Editing a minibinder against the endoribonuclease YbeY

This site on YbeY, an endoribonuclease from Actinomycetes, mixes aromatic and aliphatic side chains with acidic ones. A binder has to cover the greasy surface without stranding carboxylates away from water or a polar partner.

Target sequence: MSVEFINETDAEVNVTAVLACARFVLERMHLHPETDVAITLISPEEMERLHLDWMDLEGPTDVMSFPMDELRPGSPGSVTGVGVLGDVAICPAVAAEQAAAQGHSLDDEVLLLLTHSLLHLMGFDHDDDAARARMFALQDELLTSFLGRPAPKATTA

Starting 86-residue minibinder: MYLKPRVKPKEKVPQSLPISLRVIAYHLIRNLGVTEEIIEAKQIGDDIYFKLSNGVEAVARILKGSRVLVRLSNGEILEFENRAYI

Modelled complex:
């Protein structure tokens, strides 16, 4: 399994927890053990640029996901084929604002955004109410299992 | 069940590149095969330039709708889409 972490900011985060959480989610969703994922912390300025360039939207956002091989979850005993899942970009400045508003740590928010983004990379969406409920329920289940405690409350759009 | 051979972008794509350049470089290397490497990458305005280990050069631009158009110095033109999610 090749999960890579790059911090282009001055923010301090628990990198060990980030990498462990990513590996946990990939394993629980039955992706191939050699699946590649890159996780990058970026400035609000870089997030603004990504948001505009790839989505035609202004301003920074908390997280962006770039699926590459469009991998999908496997099942018990049947992992997905090897490939590149994609890139996750997190803006810790925006994440810190959301964490403060929700009453939890930046590290908790980074794990929430990471888990959310990984599900997007695997083909989950929240374009309608049913899809949204399913995706956030799965997100909550995965993060609760990883932490061994109730997952922190996600910021909803 | 589909088993896809592993593509190793971090061996061929510098991880120090900004994300947009990494995403485009990945698709470029995948289209050219795993034997090429990115030896130079830079962005000037809206144009993203690559130089490959085999001497091929590429100019890419991100278009509306998450589409990317790439012109190679050998005359080939590539187009792909890489949707992004929030």
């Amino acid at each position: 399994m090749s999960v890579e972490f790059i911090n282009e900011t001055d923010a301090e985060v628990n990198v060990t927890a980030v990498l462990a959480c990513a590996r946990f989610v990939l394993e629980r969703m039955h992706l191939h053990p050699e699946t590649d994922v890159a996780i990058t912390l970026i400035s609000p300025e870089e997030m603004e640029r990504l948001h505009l360039d790839w989505m035609d939207l202004e301003g920074p956002t908390d997280v962006m996901s770039f699926p590459m091989d469009e991998l999908r979850p496997g099942s018990p005993g049947s992992v997905t084929g090897v490939g590149v899942l994609g890139d996750v970009a997190i803006c810790p400045a925006v994440a810190a604002e959301q964490a403060a508003a929700q009453g939890h740590s930046l590290d908790d928010e980074v794990l929430l955004l990471l888990t959310h983004s990984l599900l997007h990379l695997m083909g989950f969406d929240h374009d309608d109410d049913a899809a949204r409920a399913r995706m956030f329920a799965l997100q909550d289940e995965l993060l609760t299992s990883f932490l061994g405690r109730p997952a922190p409350k996600a910021t909803t759009a | 069940m589909y088993l896809k051979p592993r593509v190793k972008p971090k061996e061929k794509v510098p991880q120090s590149l900004p994300i947009s350049l990494r995403v485009i470089a990945y698709h470029l290397i995948r289209n050219l095969g795993v034997t090429e490497e990115i030896i130079e990458a830079k962005q000037i305005g809206d144009d993203i330039y690559f130089k490959l280990s085999n001497g091929v050069e590429a100019v890419a631009r991100i278009l509306k709708g998450s589409r990317v158009l790439v012109r190679l110095s050998n005359g080939e033109i590539l187009e792909f889409e890489n949707r992004a999610y929030i």

Every structure and binding outcome here was computed, not measured. Edits always refer to the binder, and each mutant was built on and compared with the current lead, initially the starting design.

Changing leucine 17 to valine and tyrosine 85 to isoleucine gave a mutant that ranked far worse. Position 17 had no stable contact either way, and Ile85 kept tyrosine's backbone hydrogen bond to target Ser65 and its packing against target Pro67 and His120. Elsewhere, binder Ser20 lost packing against target Trp54, but the edited residues' own contacts did not explain the drop.

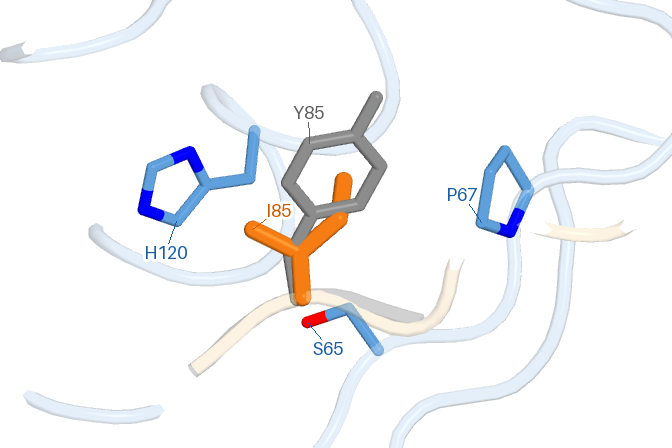
Tyrosine 85 to isoleucine, with the old side chain gray, the new one orange, and target Ser65, Pro67 and His120 blue. Dashes in these pictures mark polar contacts in a single prediction; some don't hold up in repeat predictions, and the text doesn't count them.

With lysine 4 to asparagine and serine 20 to alanine, binding was predicted to be much weaker. Loop position 4 remained unengaged. In the binder's first helix, Ser20 had hydrogen-bonded to target Trp54, whereas alanine only grazed target Glu46 and Leu50. The missing hydroxyl was the likelier cause.

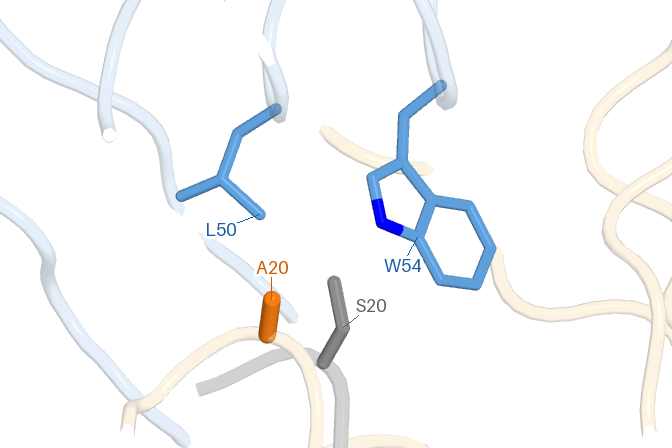
Serine 20 to alanine, beside target Leu50 and Trp54.

Isoleucine 19 to valine, isoleucine 24 to tryptophan and serine 66 to tryptophan together ranked far worse. Ile19 had rested against target Thr40, Leu50, Phe66 and Ala89; the shorter valine met target Ile42 and Glu46 instead. Both new tryptophans touched target Trp54, but its hydrogen bonds with binder positions 20 and 66 disappeared. The added bulk may have displaced the helix.

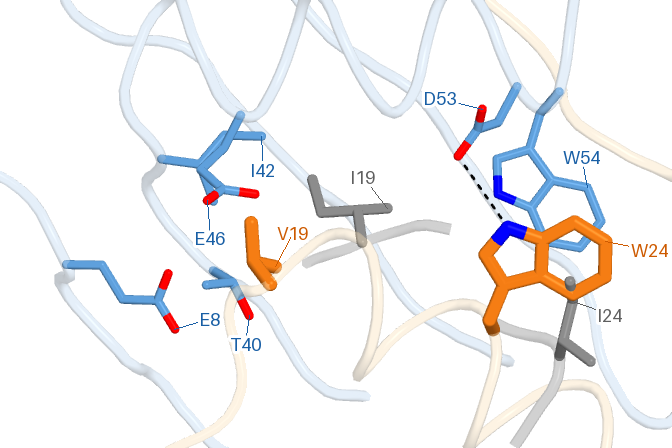
Isoleucine 19 to valine and isoleucine 24 to tryptophan near target Ile42, Glu46 and Trp54, with the old binder overlaid on the new pose.

A mutant combining lysine 8 to glycine, asparagine 82 to methionine and isoleucine 86 to valine ranked worse. Lys8 had little contact to lose. Met82 gave up a hydrogen bond to the backbone of target Pro67, which its side chain cannot donate, while the smaller Val86 kept target Met55 but lost His51 and Thr61. Either loss could have mattered.

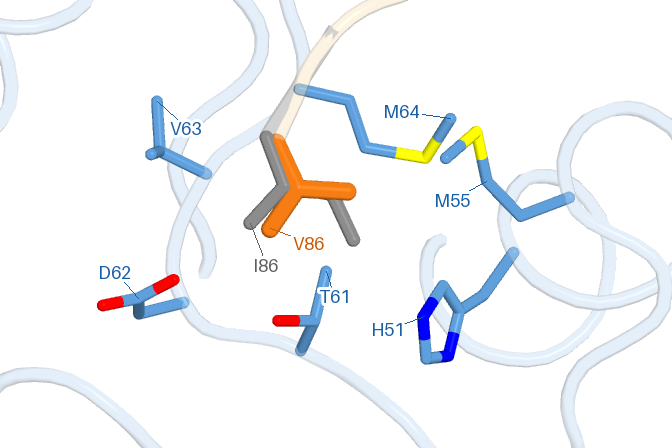
Isoleucine 86 to valine, with target His51, Met55 and Thr61.

After lysine 4 to arginine and asparagine 82 to glutamine, the binder was predicted to bind more tightly. Arg4 merely brushed target Val82. Gln82, on the fifth strand, preserved the packing against target Trp54 and the hydrogen bond to target Pro67. Its longer amide side chain may have fitted more comfortably, though the contacts showed no clear cause. Both edits entered the current lead.

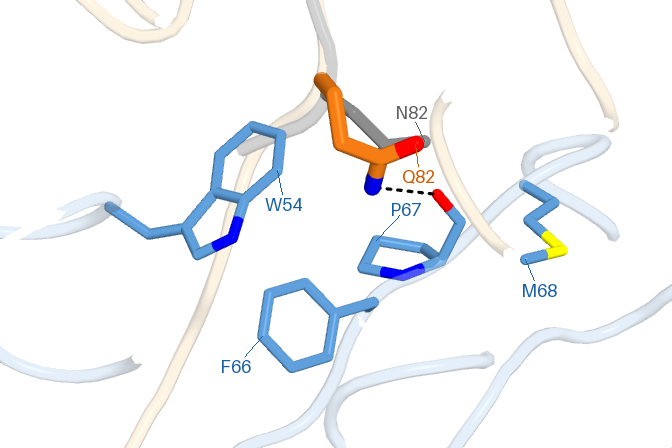
Asparagine 82 to glutamine, among target Trp54, Phe66, Pro67 and Met68.

Glutamine 15 to tyrosine, arginine 22 to leucine and isoleucine 62 to leucine made predicted binding much weaker. Position 15 lost only glancing contacts, and Leu62 still lay against target Asp53 and Trp54. Suspicion therefore fell on Leu22, which could not replace arginine's salt bridge to target Asp87 or its hydrogen bond to target Thr40.

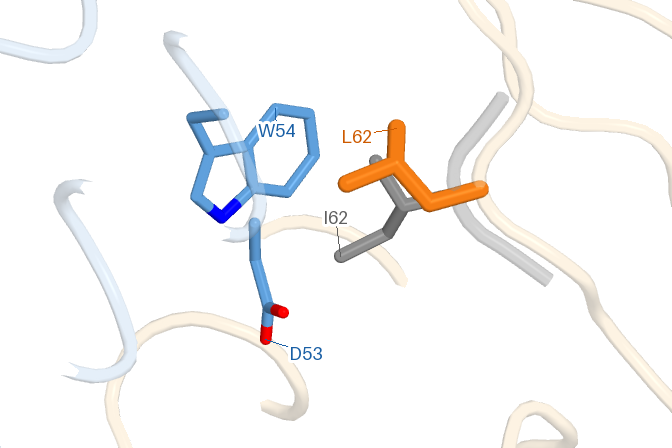
Isoleucine 62 to leucine, beside target Asp53 and Trp54.

The mutant with arginine 4 to tyrosine, lysine 8 to tyrosine and arginine 83 to tryptophan ranked worse. In the current lead, Lys8 formed a salt bridge with target Asp36 and hydrogen-bonded to the backbone of target Glu34; tyrosine traded these for packing against target Val84. Positions 4 and 83 made little contact, although removing positive charges near an acidic surface may itself have hurt.

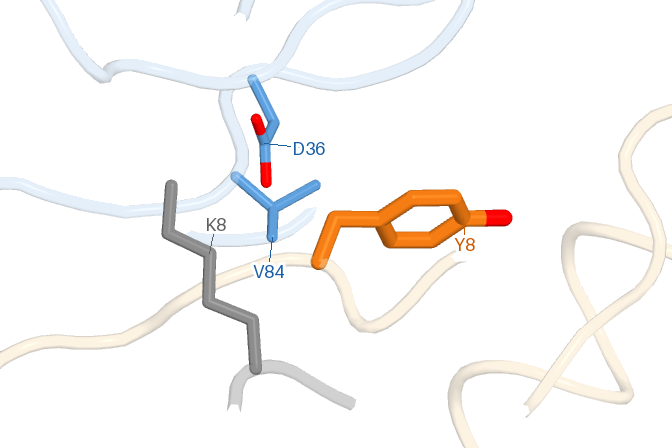
Lysine 8 to tyrosine near target Asp36 and Val84, with the old binder overlaid on the new pose.

Glutamate 11 to arginine, proline 18 to methionine and isoleucine 86 to arginine ranked better, and all were carried into the current lead. The C-terminal Arg86 exchanged nonpolar packing for a hydrogen bond to target Thr61 and a salt bridge to target Asp62, keeping its backbone bonds to target His116 and His120. Arg11 and Met18 had no lasting contacts. The binder also shifted, so that its Tyr2 engaged target Asp36 as its Lys8 let go. Better charge matching was a plausible cause, but no edit was tested alone.

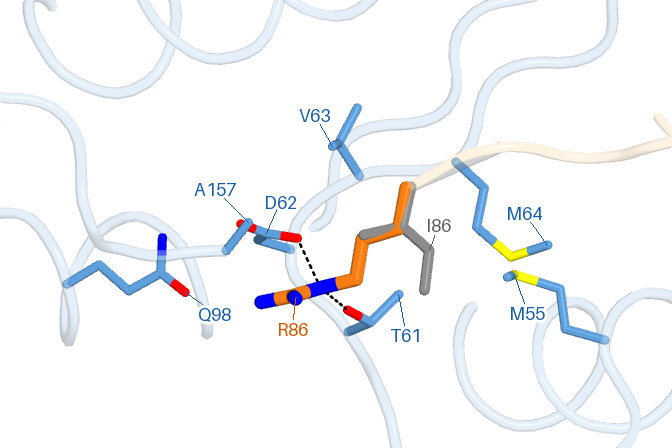
Isoleucine 86 to arginine, with target Met55, Thr61 and Asp62.

With serine 16 to threonine, valine 23 to arginine and lysine 64 to glutamate, the design was predicted to bind more weakly. Thr16 lost touch with target Arg49, and Glu64 forfeited lysine's salt bridge to target Asp56. Arg23 gained one with target Asp87 but abandoned valine's packing against target Trp54. The new ion pair apparently did not repay these losses.

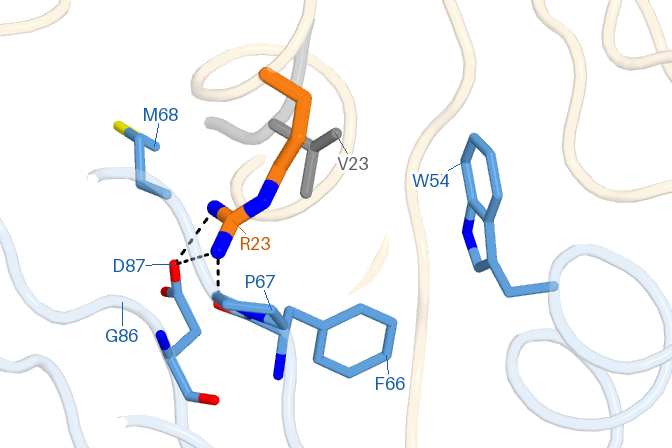
Valine 23 to arginine, among target Trp54, Phe66, Met68 and Asp87.

Tyrosine 26 to methionine, alanine 84 to tyrosine and tyrosine 85 to isoleucine left the ranking about the same. Met26 lost hydrogen bonds to target Met68 and Asp69. The binder's tail rearranged: Tyr84 reached target Glu70, Ile85 moved onto target Trp54, Met55 and Phe66, and Arg86 took over the backbone pairing with target Ser65. Gains and losses may have cancelled.

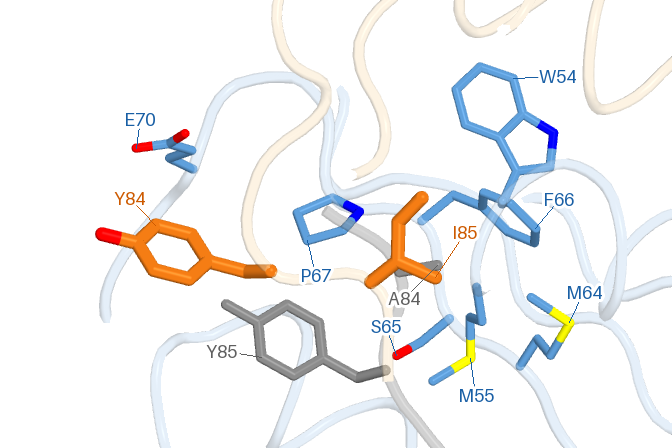
Tyrosine 85 to isoleucine and alanine 84 to tyrosine, with target Trp54, Met55, Phe66 and Glu70.

Arginine 4 to histidine, tyrosine 85 to valine and arginine 86 to glycine also ranked about level with the current lead, which was kept. His4 touched target Asp36 without a salt bridge, Val85 retained the backbone bond to target Ser65, and Gly86 lost arginine's polar contacts. This cast doubt on Arg86 as the sole source of the earlier gain.

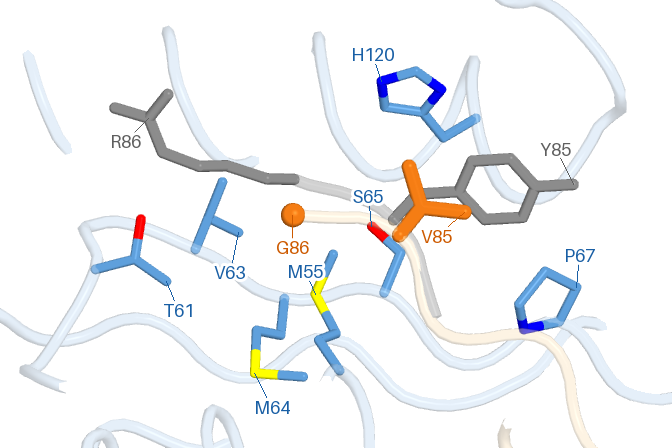
Arginine 86 to glycine and tyrosine 85 to valine, near target Thr61, Ser65 and His120.

Combining isoleucine 19 to tyrosine, serine 66 to glutamate and glutamine 82 to methionine gave much weaker predicted binding. Tyr19 added hydrogen bonds to target Thr40 and Val88, Glu66 found no partner, and Met82 again lacked the hydrogen bond to target Pro67. That loss, or crowding by the tyrosine ring, may have outweighed the new contacts.

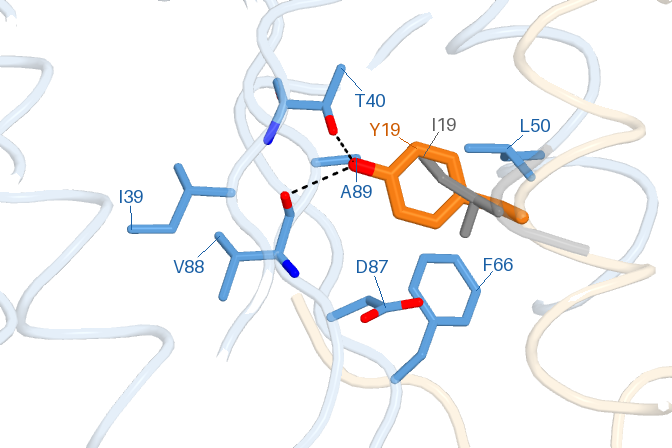
Isoleucine 19 to tyrosine, among target Thr40, Leu50, Phe66 and Val88.

The mutant carrying tyrosine 2 to arginine, glutamine 15 to aspartate and isoleucine 62 to valine ranked worse. Arg2 lost tyrosine's hold on target Asp36 and the Val82 to Val84 loop, while Val62 kept its packing. Gln15 had hydrogen-bonded to target Glu8; aspartate put a negative charge beside that carboxylate, probably repelling it.

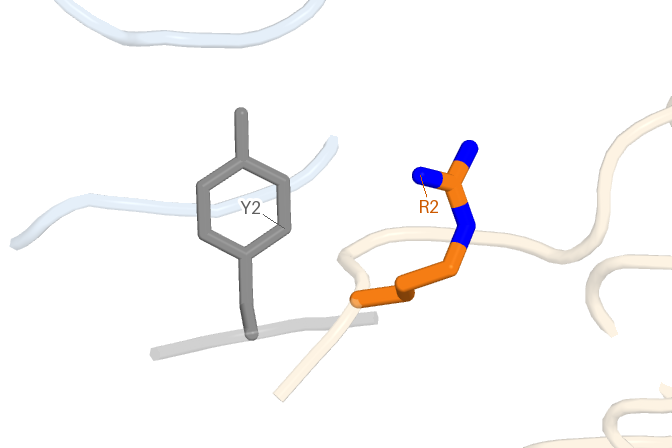
Tyrosine 2 to arginine, with the old binder overlaid on the new pose and no target residue near enough to draw.

Pairing tyrosine 2 to arginine with tyrosine 85 to phenylalanine left predicted binding essentially unchanged. This time Arg2 formed a salt bridge with target Asp36, and Phe85 reproduced tyrosine's contacts without the hydroxyl. Arginine thus seemed tolerable at position 2, strengthening the case against Asp15.

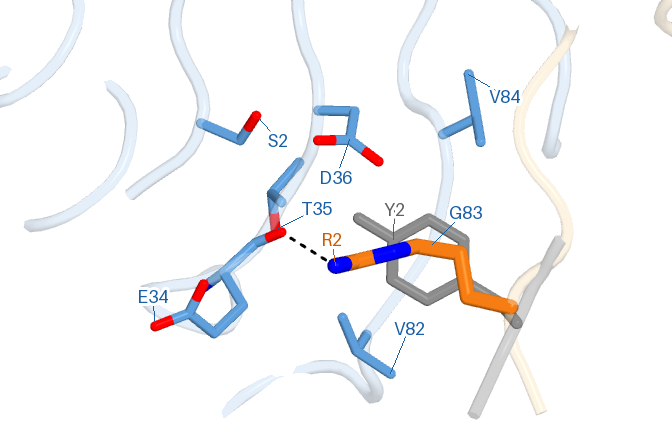
Tyrosine 2 to arginine, beside target Asp36, Val82, Gly83 and Val84.

Glutamine 15 to arginine with glutamine 82 to histidine ranked about the same. Arg15 formed a salt bridge with target Glu8, and His82 maintained glutamine's contacts with target Trp54 and Pro67. Binder Ile19 and Arg22 lost their contacts with target Thr40, perhaps offsetting any benefit.

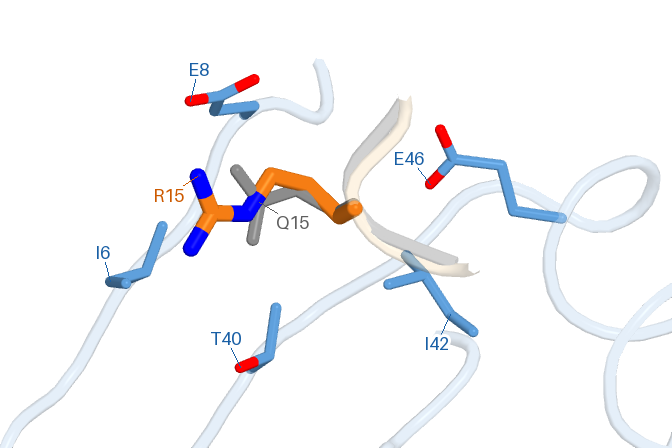
Glutamine 15 to arginine, with target Ile6, Glu8, Thr40 and Glu46.

The best design carried lysine 4 to arginine, glutamate 11 to arginine, proline 18 to methionine, asparagine 82 to glutamine and isoleucine 86 to arginine. It ranked far better than the start, and its interface was predicted with confidence.

Its sequence: MYLRPRVKPKRKVPQSLMISLRVIAYHLIRNLGVTEEIIEAKQIGDDIYFKLSNGVEAVARILKGSRVLVRLSNGEILEFEQRAYR

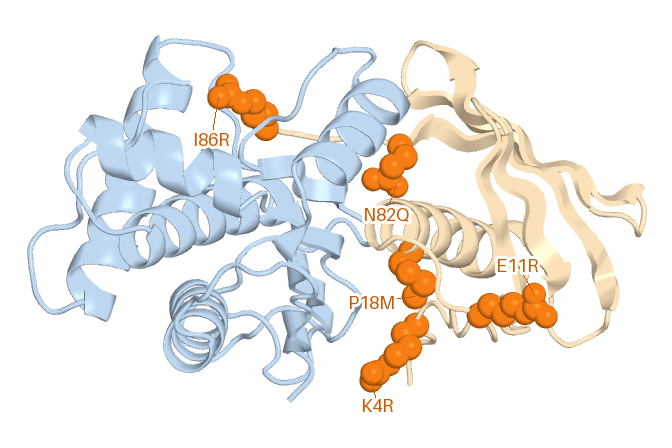
The whole final complex, with the target pale blue, the binder pale orange, and side chains that differ from the start as orange spheres.

Although grouped edits left individual effects uncertain, the predictions favored a binder helix with medium-sized aliphatic Ile19 and Val23 against the target's Leu50, Trp54 and Phe66 patch, supported by Ser20 bonding to target Trp54 and Arg22 pairing with target Asp87. At binder position 82 they favored a hydrogen-bond donor such as glutamine or histidine, followed by a tail whose backbone paired with target Ser65. Side chains at binder positions 85 and 86 appeared more flexible in identity, and positive charge seemed to suit the periphery. The predictions argued against resizing Ile19, placing arginine at 23 or methionine at 82, stripping the polar groups from 20 and 22, and setting acidic residues opposite target Glu8 or Asp56.